# A Nanobody Interface on a Histidine Triad Protein

The target is a histidine triad nucleotide-binding protein from Chloroflexota, shown here as a sequence that may be one domain of it. The binder is a nanobody.

Target sequence: MTKTSCILCEVAHGRAPGKIHYEDNDIAVFDNVLDWAPIMILFVPKEHISQKQLWQNKDLFHKISTLAVDIGNDICPDGFRLLSNFGSDGLQTQDHAHLHLLGGKRLGFYLNF

Starting binder: QVQLQESGGGLVQAGGSLRLSCAASAALSRFYYVGWYRQAPGKERAAAAAAYGDGDTWAADSVKGRFTISRDNAKNTVYLQMNSLKPEDTAVYYCAAVRTLDNGLQYWGQGTQVTVSS

Predicted complex (target, then binder):
Amino acid sequence: MTKTSCILCEVAHGRAPGKIHYEDNDIAVFDNVLDWAPIMILFVPKEHISQKQLWQNKDLFHKISTLAVDIGNDICPDGFRLLSNFGSDGLQTQDHAHLHLLGGKRLGFYLNF
Amino acid sequence: QVQLQESGGGLVQAGGSLRLSCAASAALSRFYYVGWYRQAPGKERAAAAAAYGDGDTWAADSVKGRFTISRDNAKNTVYLQMNSLKPEDTAVYYCAAVRTLDNGLQYWGQGTQVTVSS
């Protein structure tokens, strides 16, 4: 059975709406909309794996991170941020691994408790 | 709290048309997309069509060419024009508004029944 309860699985496999920037057999890259920045892009492995599994997978993480830097340099030449959230204190809301790209303006400081 | 109100469902013969409406209690520009999911008897809820905040659209392969989605930003309303309906399109159609993909913030309507008779 596919992981139909996972919105990132559904978008990565074309079963739910998502504006795709890039995809191949391993990865889907698509828009997200948050209040953080004008440019918000998600880099998502097509396999449903955890954040830790992605970050510990040498080949896949290198591929995703390299792609994210390349896209970031192209669309945000004055700078961008890459981030991932781990666990509840890290504000992770999706179990499916993903890397955020934020840009399109001068980004603010981190962390306001 | 965003509320979504669907209308326009009903019974129609195969080959016919229906137009669904979904009125949102908030500006459509606040969402990544507003659109419809549908759930046929015995099946999981699946995305059918959606309108993004910038006016671009998405449609599942099973409805491409037959369903057209549009929006009226002044009325905070999204429309689904369903043409060339088939019995397989029989389902409860739920309006959905998705603010972000990574936070799982989704709002759902109560659903409207569409029944396509052969």
């Amino acid at each position: 059975m596919t992981k139909t309860s996972c919105i990132l699985c559904e978008v990565a496999h074309g079963r739910a709406p998502g504006k795709i920037h890039y995809e191949d057999n391993d990865i889907a890259v698509f828009d997200n909309v948050l209040d953080w920045a004008p440019i918000m892009i998600l880099f998502v492995p097509k396999e449903h794996i955890s954040q830790k599994q992605l970050w510990q997978n040498k080949d896949l993480f290198h591929k995703i991170s390299t792609l994210a830097v390349d896209i970031g340099n192209d669309i945000c030449p004055d700078g961008f941020r890459l981030l991932s959230n781990f666990g509840s204190d890290g504000l992770q809301t999706q179990d499916h691994a993903h890397l955020h790209l934020l840009g399109g303006k001068r980004l603010g400081f981190y962390l306001n408790f | 709290q965003v509320q979504l109100q669907e209308s326009g469902g009903g019974l129609v013969q195969a080959g016919g048309s229906l137009r669904l409406s979904c009125a949102a209690s908030a500006a459509l520009s606040r969402f990544y997309y507003v659109g419809w999911y549908r759930q046929a008897p015995g099946k999981e809820r699946a995305a059918a069509a959606a309108a993004y905040g910038d006016g671009d659209t998405w449609a599942a392969d099973s409805v491409k060419g037959r369903f057209t989605i549009s929006r009226d930003n002044a009325k905070n309303t999204v429309y689904l024009q369903m043409n060339s309906l088939k019995p397989e399109d029989t389902a409860v159609y739920y309006c959905a508004a998705v603010r972000t993909l990574d936070n799982g913030l989704q709002y759902w309507g109560q659903g409207t029944q569409v029944t396509v008779s052969s």

Residues are numbered sequentially along each chain, not by an antibody scheme. Structures and binding changes alike are computed by a prediction model; none was measured in a laboratory.

The target's site centres on a loop, G14 to K19, where A16, P17 and G18 offer an apolar surface and K19 a positive charge. Beside it run F30, D31, N32, V33 and L34. Helix residues I7, L8 and V11 add a greasy patch, and T93 and Q94 a polar edge.

In the starting model, the binder's CDR1 and CDR2 cover the loop: Y33, A50, Y52 and W58 all touch P17, while D54 and D56 form salt bridges with K19. CDR3 reaches the rest, with L101 against V11, F30 and N32. Each step below changes the best design so far, called the template.

## Step 1: D to F at position 56

D56, in CDR2, lies against the target's K19 and forms a salt bridge with it. The change swaps that charge for an aromatic ring.

The target is predicted to associate less readily with this variant than with the template, which stays as it was. F56 still touches K19, but the salt bridge is gone, and Y32 loses its hydrogen bond to the K19 backbone. The lost charge pairing probably outweighs what the ring offers.

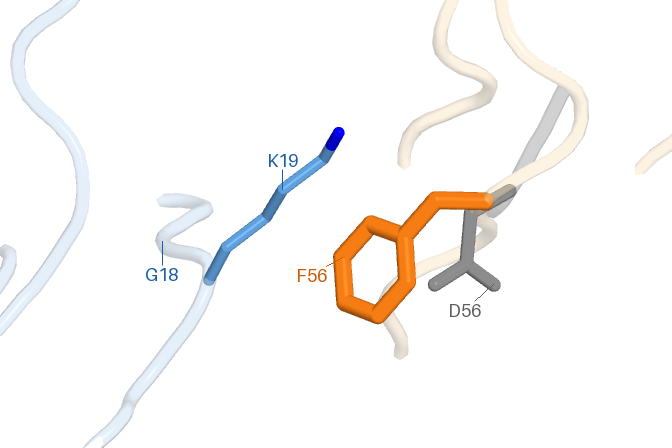
Close-up of D to F at position 56, with the old side chain gray, the new one orange and target residues G18 and K19 blue. In every panel, a dashed line is a polar contact in that particular model; the description keeps to bonds found in a majority of the models.

## Step 2: D to Y at position 56

The same aspartate now becomes tyrosine, a ring that carries a polar hydroxyl.

Predicted binding after the change is much weaker, and the template stands. Y56 rests against K19 without a salt bridge, and Y32 loses its hydrogen bonds to the backbones of both K19 and D31. A hydroxyl is polar but uncharged here, so it likely cannot replace the carboxylate.

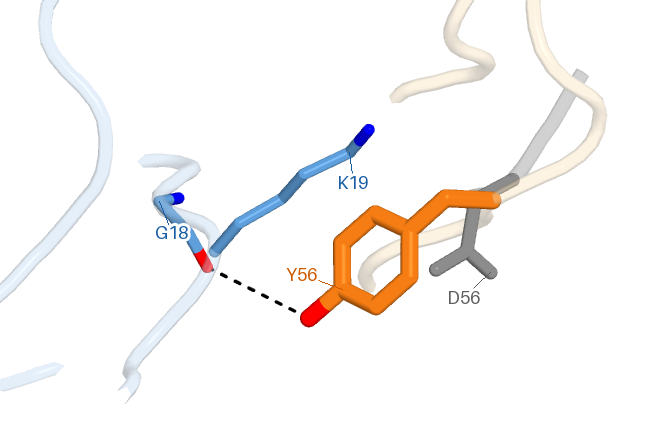
Close-up of D to Y at position 56, with target residues G18 and K19.

## Step 3: Y to R at position 32

Y32, in CDR1, touches the target's G18, D31 and V33, and its side chain hydrogen-bonds to the backbones of K19 and D31. Arginine brings length and a positive charge.

The binder's affinity for the target, with the template as reference, is predicted to decrease sharply; Y32 is kept. The model does not place R32 reliably, so its contacts cannot be read. Repulsion from K19 may contribute, although D31 is also near.

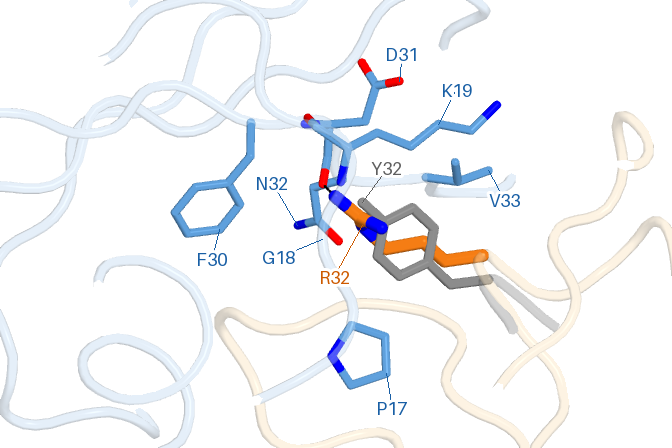
Close-up of Y to R at position 32, with target residues P17, G18, K19, F30, D31, N32 and V33.

## Step 4: D to Q at position 56, G to T at position 104

D56 still holds its salt bridge to K19. G104, in CDR3, makes only marginal contact with the target's Q94. Both change together.

Introduce the pair and what you get is a predicted decline in binding, so neither is carried forward. T104 gains contact with Q94, but Q56 hardly reaches K19. Glutamine is neutral and cannot form the salt bridge, a likely part of the loss, though the two effects are not separated.

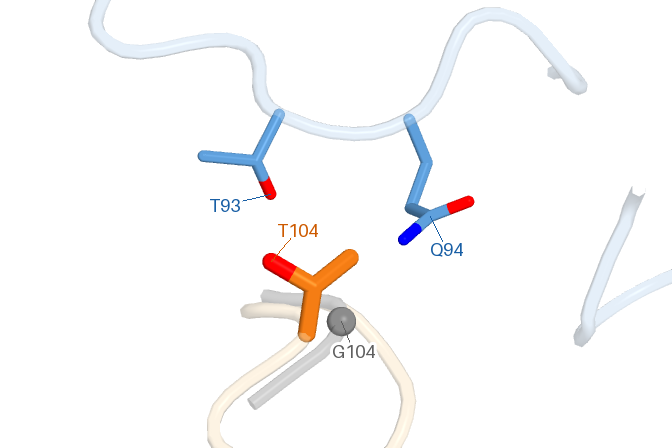
Close-up of G to T at position 104, with target residues T93 and Q94.

## Step 5: W to F at position 58, R to Y at position 99

W58, in CDR2, covers the target's R15, A16 and P17. R99, in CDR3, forms a salt bridge with D35.

Against the target, the double variant is predicted to perform worse than the template, which is retained. F58 keeps all three of the tryptophan's neighbours, while Y99 has only slight contact with V33. Losing the charge pair with D35 may matter, as may the smaller ring at 58; the step cannot say which.

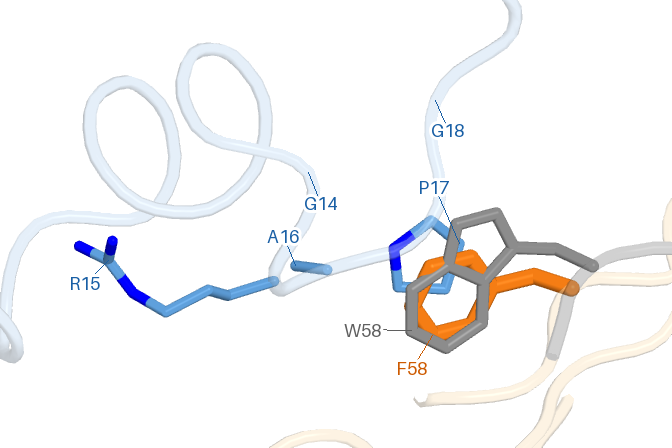
Close-up of W to F at position 58, with target residues G14, R15, A16, P17 and G18.

## Step 6: Y to M at position 32, D to F at position 56

Y32 has its contacts with G18, D31 and V33 and its two backbone hydrogen bonds; D56 has its salt bridge to K19. This step replaces both with apolar side chains.

With both changes, the association of binder and target is predicted to improve, and M32 and F56 enter the template. M32 lies against N32 and V33, F56 against G18 and K19, and T100 gains hydrogen bonds to N32 and the V33 backbone. Apolar contact may be repaying the lost polar ones, but only for the pair: F56 beside Y32 fared worse, and M32 has not been tried alone.

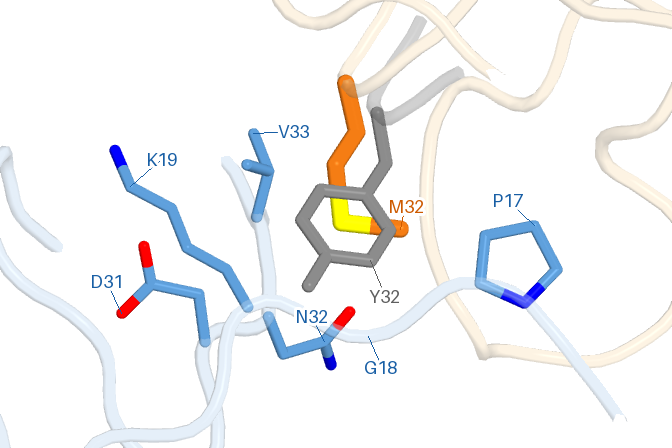
Close-up of Y to M at position 32, with target residues P17, G18, K19, D31, N32 and V33.

## Step 7: F to D at position 56

With M32 in place, F56 touches G18 and K19. This change restores the original aspartate.

The target is predicted to associate less readily with the variant than with the template, so F56 stays. D56 recovers its salt bridge to K19, but A47 loses P17 and T100 its hydrogen bond to the V33 backbone. With methionine at 32, the apolar ring seems worth more than the charge.

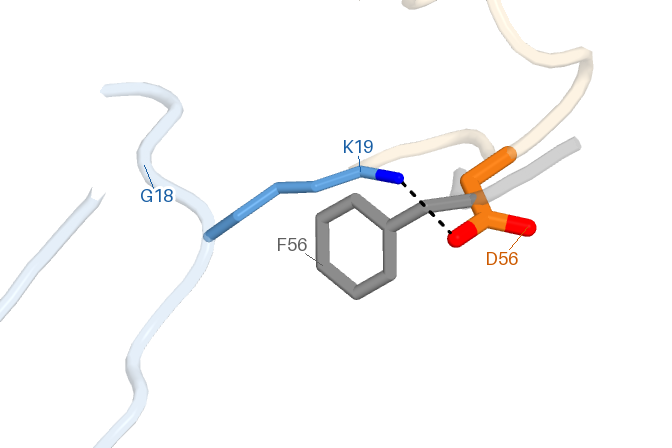
Close-up of F to D at position 56, with target residues G18 and K19.

## Step 8: Y to W at position 33

Y33, in CDR1, lies against the target's P17. Tryptophan is a larger aromatic.

Predicted binding after the change is stronger, and W33 joins the template. It keeps the P17 contact, while L101 gains L8 and L105 gains I7. The broader ring probably offers more apolar surface to the proline.

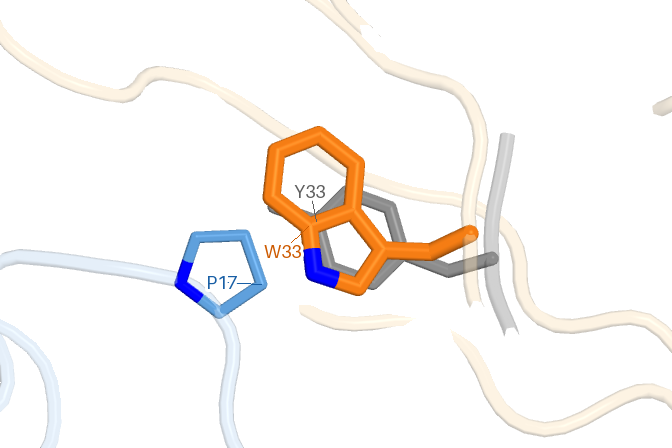
Close-up of Y to W at position 33, with target residue P17.

## Step 9: T to S at position 100, L to K at position 105, Q to L at position 106

In CDR3, T100 touches L34 and hydrogen-bonds to N32 and the V33 backbone. L105 touches I7, and Q106 has no steady contact.

Affinity, with the template as reference, is predicted to be about maintained, and the template is left unchanged. S100 keeps L34 but loses both hydrogen bonds. K105 leaves I7, and L106 takes up that contact. One apolar residue may be standing in for the other.

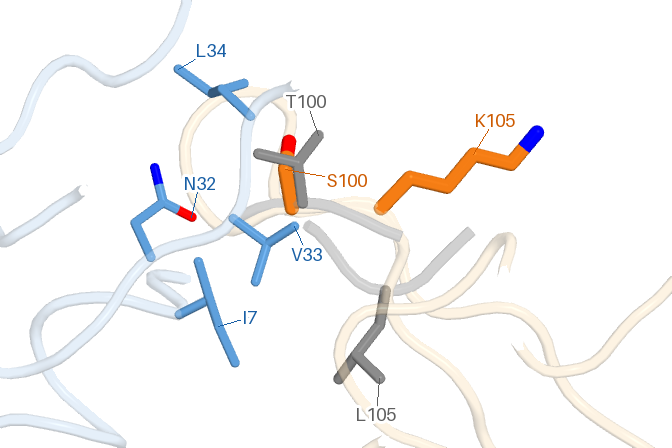
Close-up of T to S at position 100 and L to K at position 105, with target residues I7, N32, V33 and L34.

## Step 10: Y to S at position 52, R to N at position 99, D to K at position 102

Y52 touches P17 and K19 and hydrogen-bonds to the G18 backbone. R99 is only loosely near V33. D102 touches L34, its side chain hydrogen-bonds to N32, and its backbone bonds to T93 and Q94.

Introduce all three and what you get is a large predicted decline in binding; none is kept. The model places none of the new residues dependably, so the contacts explain little. Losing an aromatic at 52 and reversing the charge at 102 are both plausible causes.

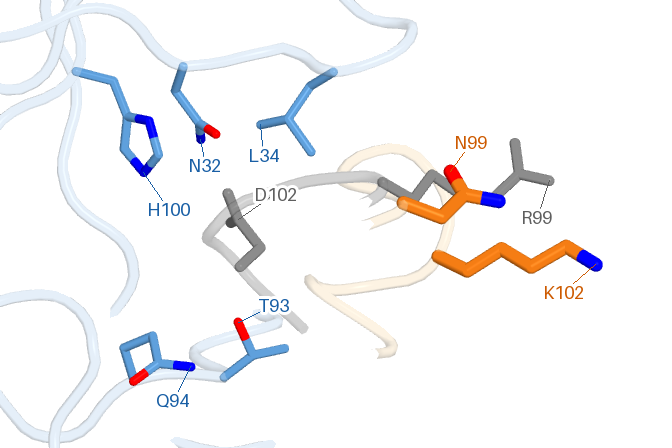
Close-up of R to N at position 99 and D to K at position 102, laid onto the earlier design's pose, with target residues N32, L34, T93, Q94 and H100.

## Step 11: L to K at position 105

L105 touches the target's I7. Here lysine replaces it alone.

Against the target, this variant is predicted to perform worse than the template, and L105 remains. K105 finds no steady contact. A charged side chain is a poor partner for isoleucine, which probably explains the loss.

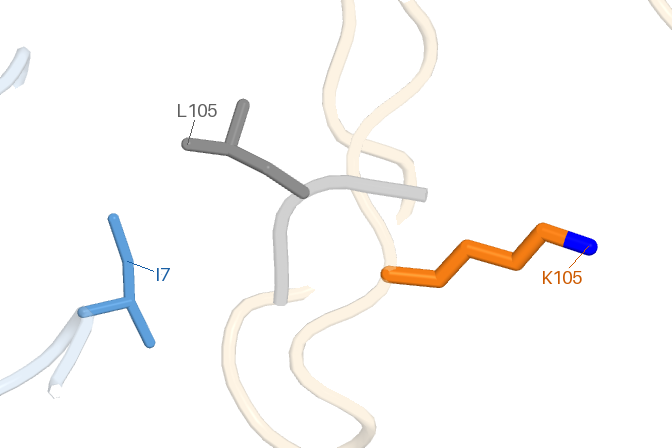
Close-up of L to K at position 105, with target residue I7.

## Step 12: Y to F at position 52, V to L at position 98, Q to L at position 106

Y52 still touches P17 and K19 and bonds to the G18 backbone. V98 and Q106 have no steady target contact.

With these changes, the association is predicted to improve, and all three enter the template. F52 lies against P17 and G18 without the hydrogen bond; L98 and L106 still make no steady contact. L101 now reaches I7, as L105 leaves it. The contacts do not show which change helps.

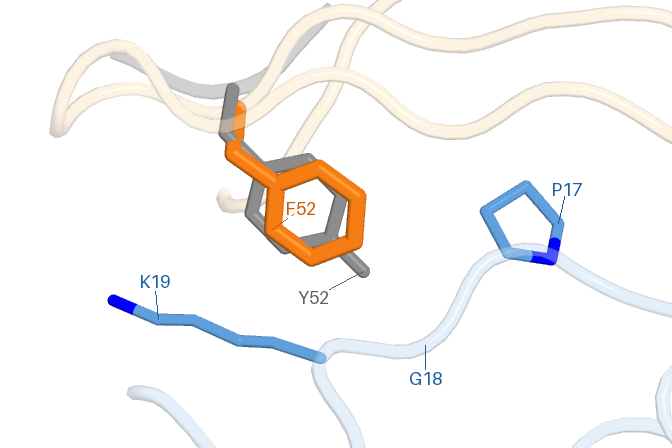
Close-up of Y to F at position 52, with target residues P17, G18 and K19.

## Step 13: R to Y at position 99, L to N at position 101, D to E at position 102

L101 now touches I7, L8, F30, N32 and L42, with backbone hydrogen bonds to N32 and Q94. D102 touches L34 and bonds through its backbone to T93 and Q94. R99 is marginal.

The target is predicted to associate far less readily with this variant, and the template holds. N101 shifts to V33, L34 and D35, while Y99 and E102 make only slight contact with V33. Polar asparagine likely suits the greasy pocket poorly, though three changes share the result.

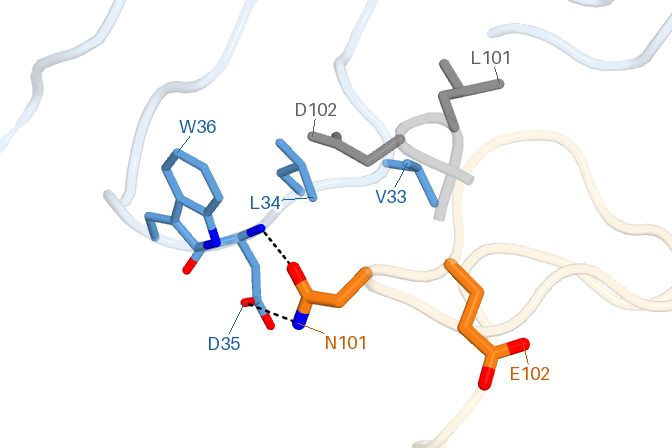
Close-up of L to N at position 101 and D to E at position 102, the old binder laid onto the new pose, with target residues V33, L34, D35 and W36.

## Step 14: W to Y at position 33, F to D at position 56, T to S at position 100

W33 touches P17, F56 touches K19, and T100 holds L34, N32 and the V33 backbone.

Predicted binding after the changes is weaker, so all three are dropped. Y33 keeps P17 and D56 regains its salt bridge, but S100 scarcely touches its former partners and M32 loses D31 and N32. Reduced apolar contact is a reasonable suspect, with no single change to blame.

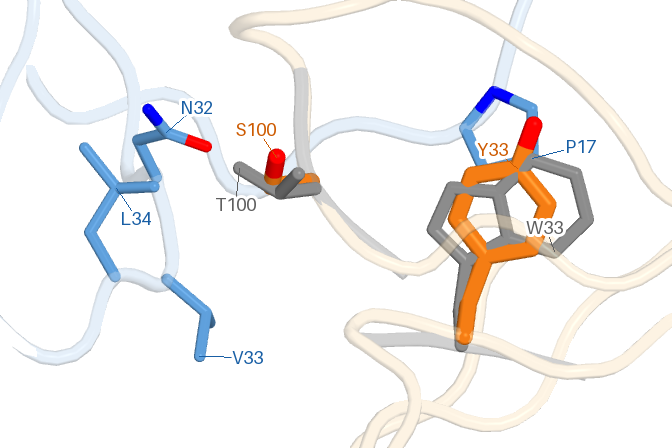
Close-up of W to Y at position 33 and T to S at position 100, with target residues P17, N32, V33 and L34.

## Step 15: L to H at position 101, D to Y at position 102

L101 sits among I7, L8, F30, N32 and L42; D102 touches L34, with backbone bonds to T93 and Q94.

The binder's affinity, with the template as reference, is predicted to decrease greatly, and both residues stay as they were. H101 only grazes V33 and L34, and Y102 keeps L34 without the backbone bonds. Histidine is more polar than leucine, which may cost it the apolar pocket.

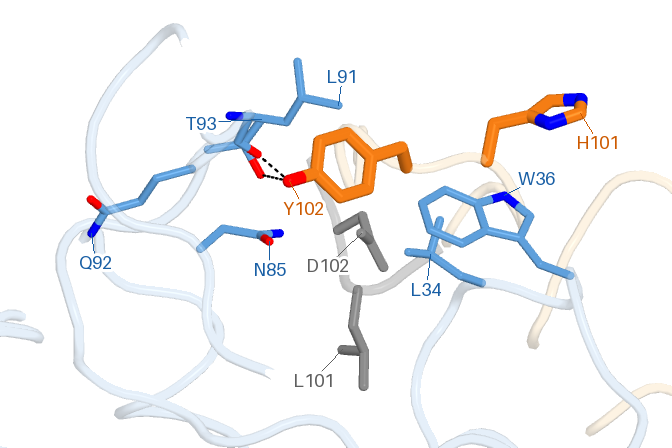
Close-up of L to H at position 101 and D to Y at position 102, the old binder laid onto the new pose, with target residues L34, W36, N85, L91, Q92 and T93.

## Step 16: W to M at position 58, L to Y at position 101

W58 covers R15, A16 and P17, and L101 fills its apolar pocket.

Introduce this pair and what you get is a predicted decline in binding; the template keeps W58 and L101. Y101 holds every leucine contact and adds V11 and the P17 backbone. M58 touches P17 and G18 but gives up R15 and A16. That loss may count, but the pair leaves it unproven.

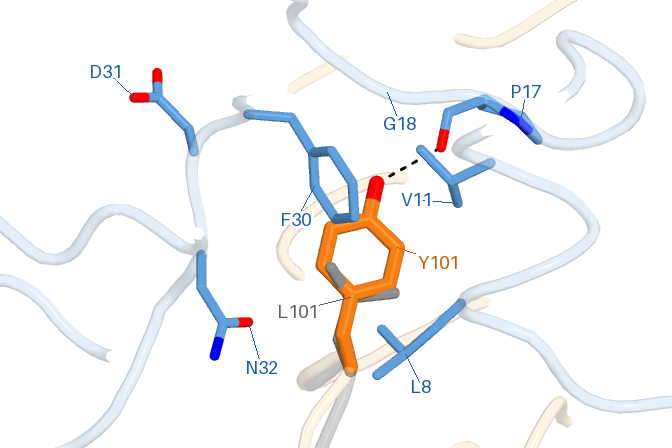
Close-up of L to Y at position 101, with target residues L8, V11, P17, G18, F30, D31 and N32.

## Step 17: F to A at position 52, T to Y at position 100

F52 lies against P17 and G18; T100 touches L34 and bonds to N32 and the V33 backbone.

Against the target, the variant is predicted to perform far worse than the template, which is unchanged. A52 has no steady contact, and Y100 keeps only L34. Alanine is probably too small to replace the ring, and the lost hydrogen bonds may add to the damage.

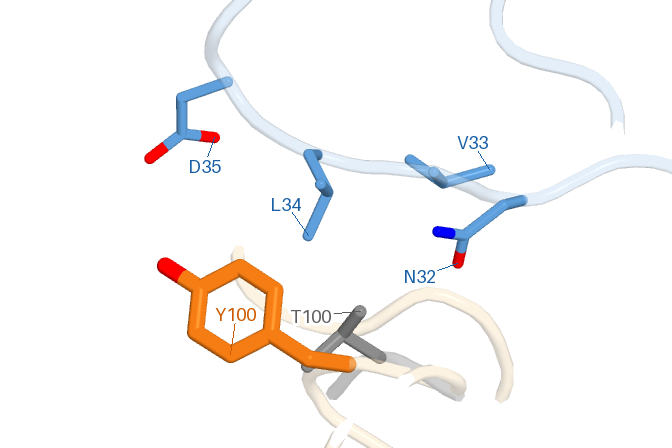
Close-up of T to Y at position 100, with target residues N32, V33, L34 and D35.

## Step 18: F to P at position 52, T to S at position 100

The same two positions change again, now to proline and serine.

With this pair, the association is predicted to deteriorate badly, and neither change is kept. P52 makes no steady contact, and S100 keeps L34 without its hydrogen bonds. The missing aromatic at 52 is again a likely contributor.

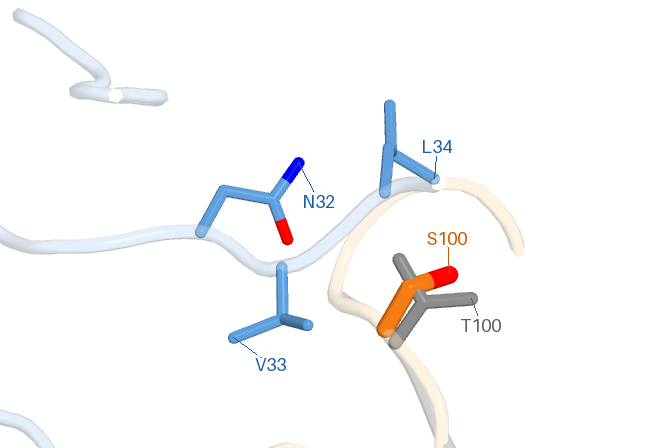
Close-up of T to S at position 100, with target residues N32, V33 and L34.

## The best design

The best design is the template from step 12, carrying M32, W33, F52, F56, L98 and L106. It is predicted to bind far better than the starting binder.

Final binder: QVQLQESGGGLVQAGGSLRLSCAASAALSRFMWVGWYRQAPGKERAAAAAAFGDGFTWAADSVKGRFTISRDNAKNTVYLQMNSLKPEDTAVYYCAALRTLDNGLLYWGQGTQVTVSS

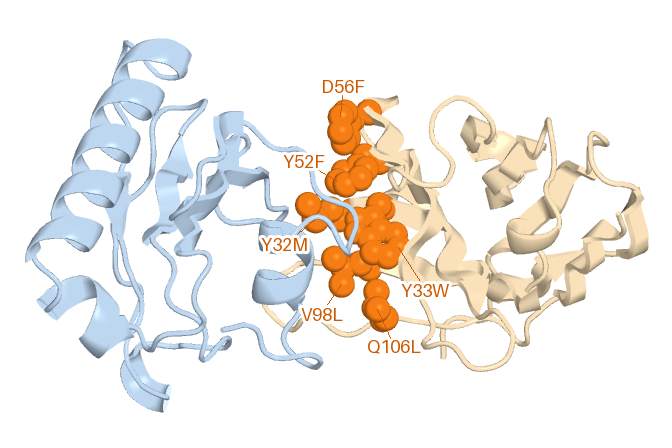
The whole final complex, with the target pale blue, the binder pale orange and the side chains that differ from the start as orange spheres.

## What this target wants from a binder

The predictions favor an apolar, largely aromatic cover over the loop around P17. At 33, tryptophan beats tyrosine in a direct comparison. At 52, phenylalanine arrived with two other changes, but serine, alanine and proline all appear in badly weakened combinations, so an aromatic looks wise. Tryptophan at 58 is the safest choice, although phenylalanine and methionine were tried only alongside other changes.

Positions 32 and 56 should be chosen together. Beside Y32, aspartate at 56 is favored over phenylalanine or tyrosine; beside M32, phenylalanine is favored over aspartate. A salt bridge to K19 is therefore not always the better bargain, though D54 still supplies one. Arginine at 32 is best avoided.

In CDR3, leucine at 101 suits the pocket of I7, L8, F30 and L42. Asparagine and histidine there accompany large losses; tyrosine keeps the contacts, but its own effect is unresolved. Keep aspartate at 102, since lysine, glutamate and tyrosine all appear in much weaker combinations. Threonine at 100 offers hydrogen bonds to N32 and V33 that serine lost each time, though one combination with serine held its ground. Near I7, avoid putting lysine at 105 without another apolar residue to cover the patch.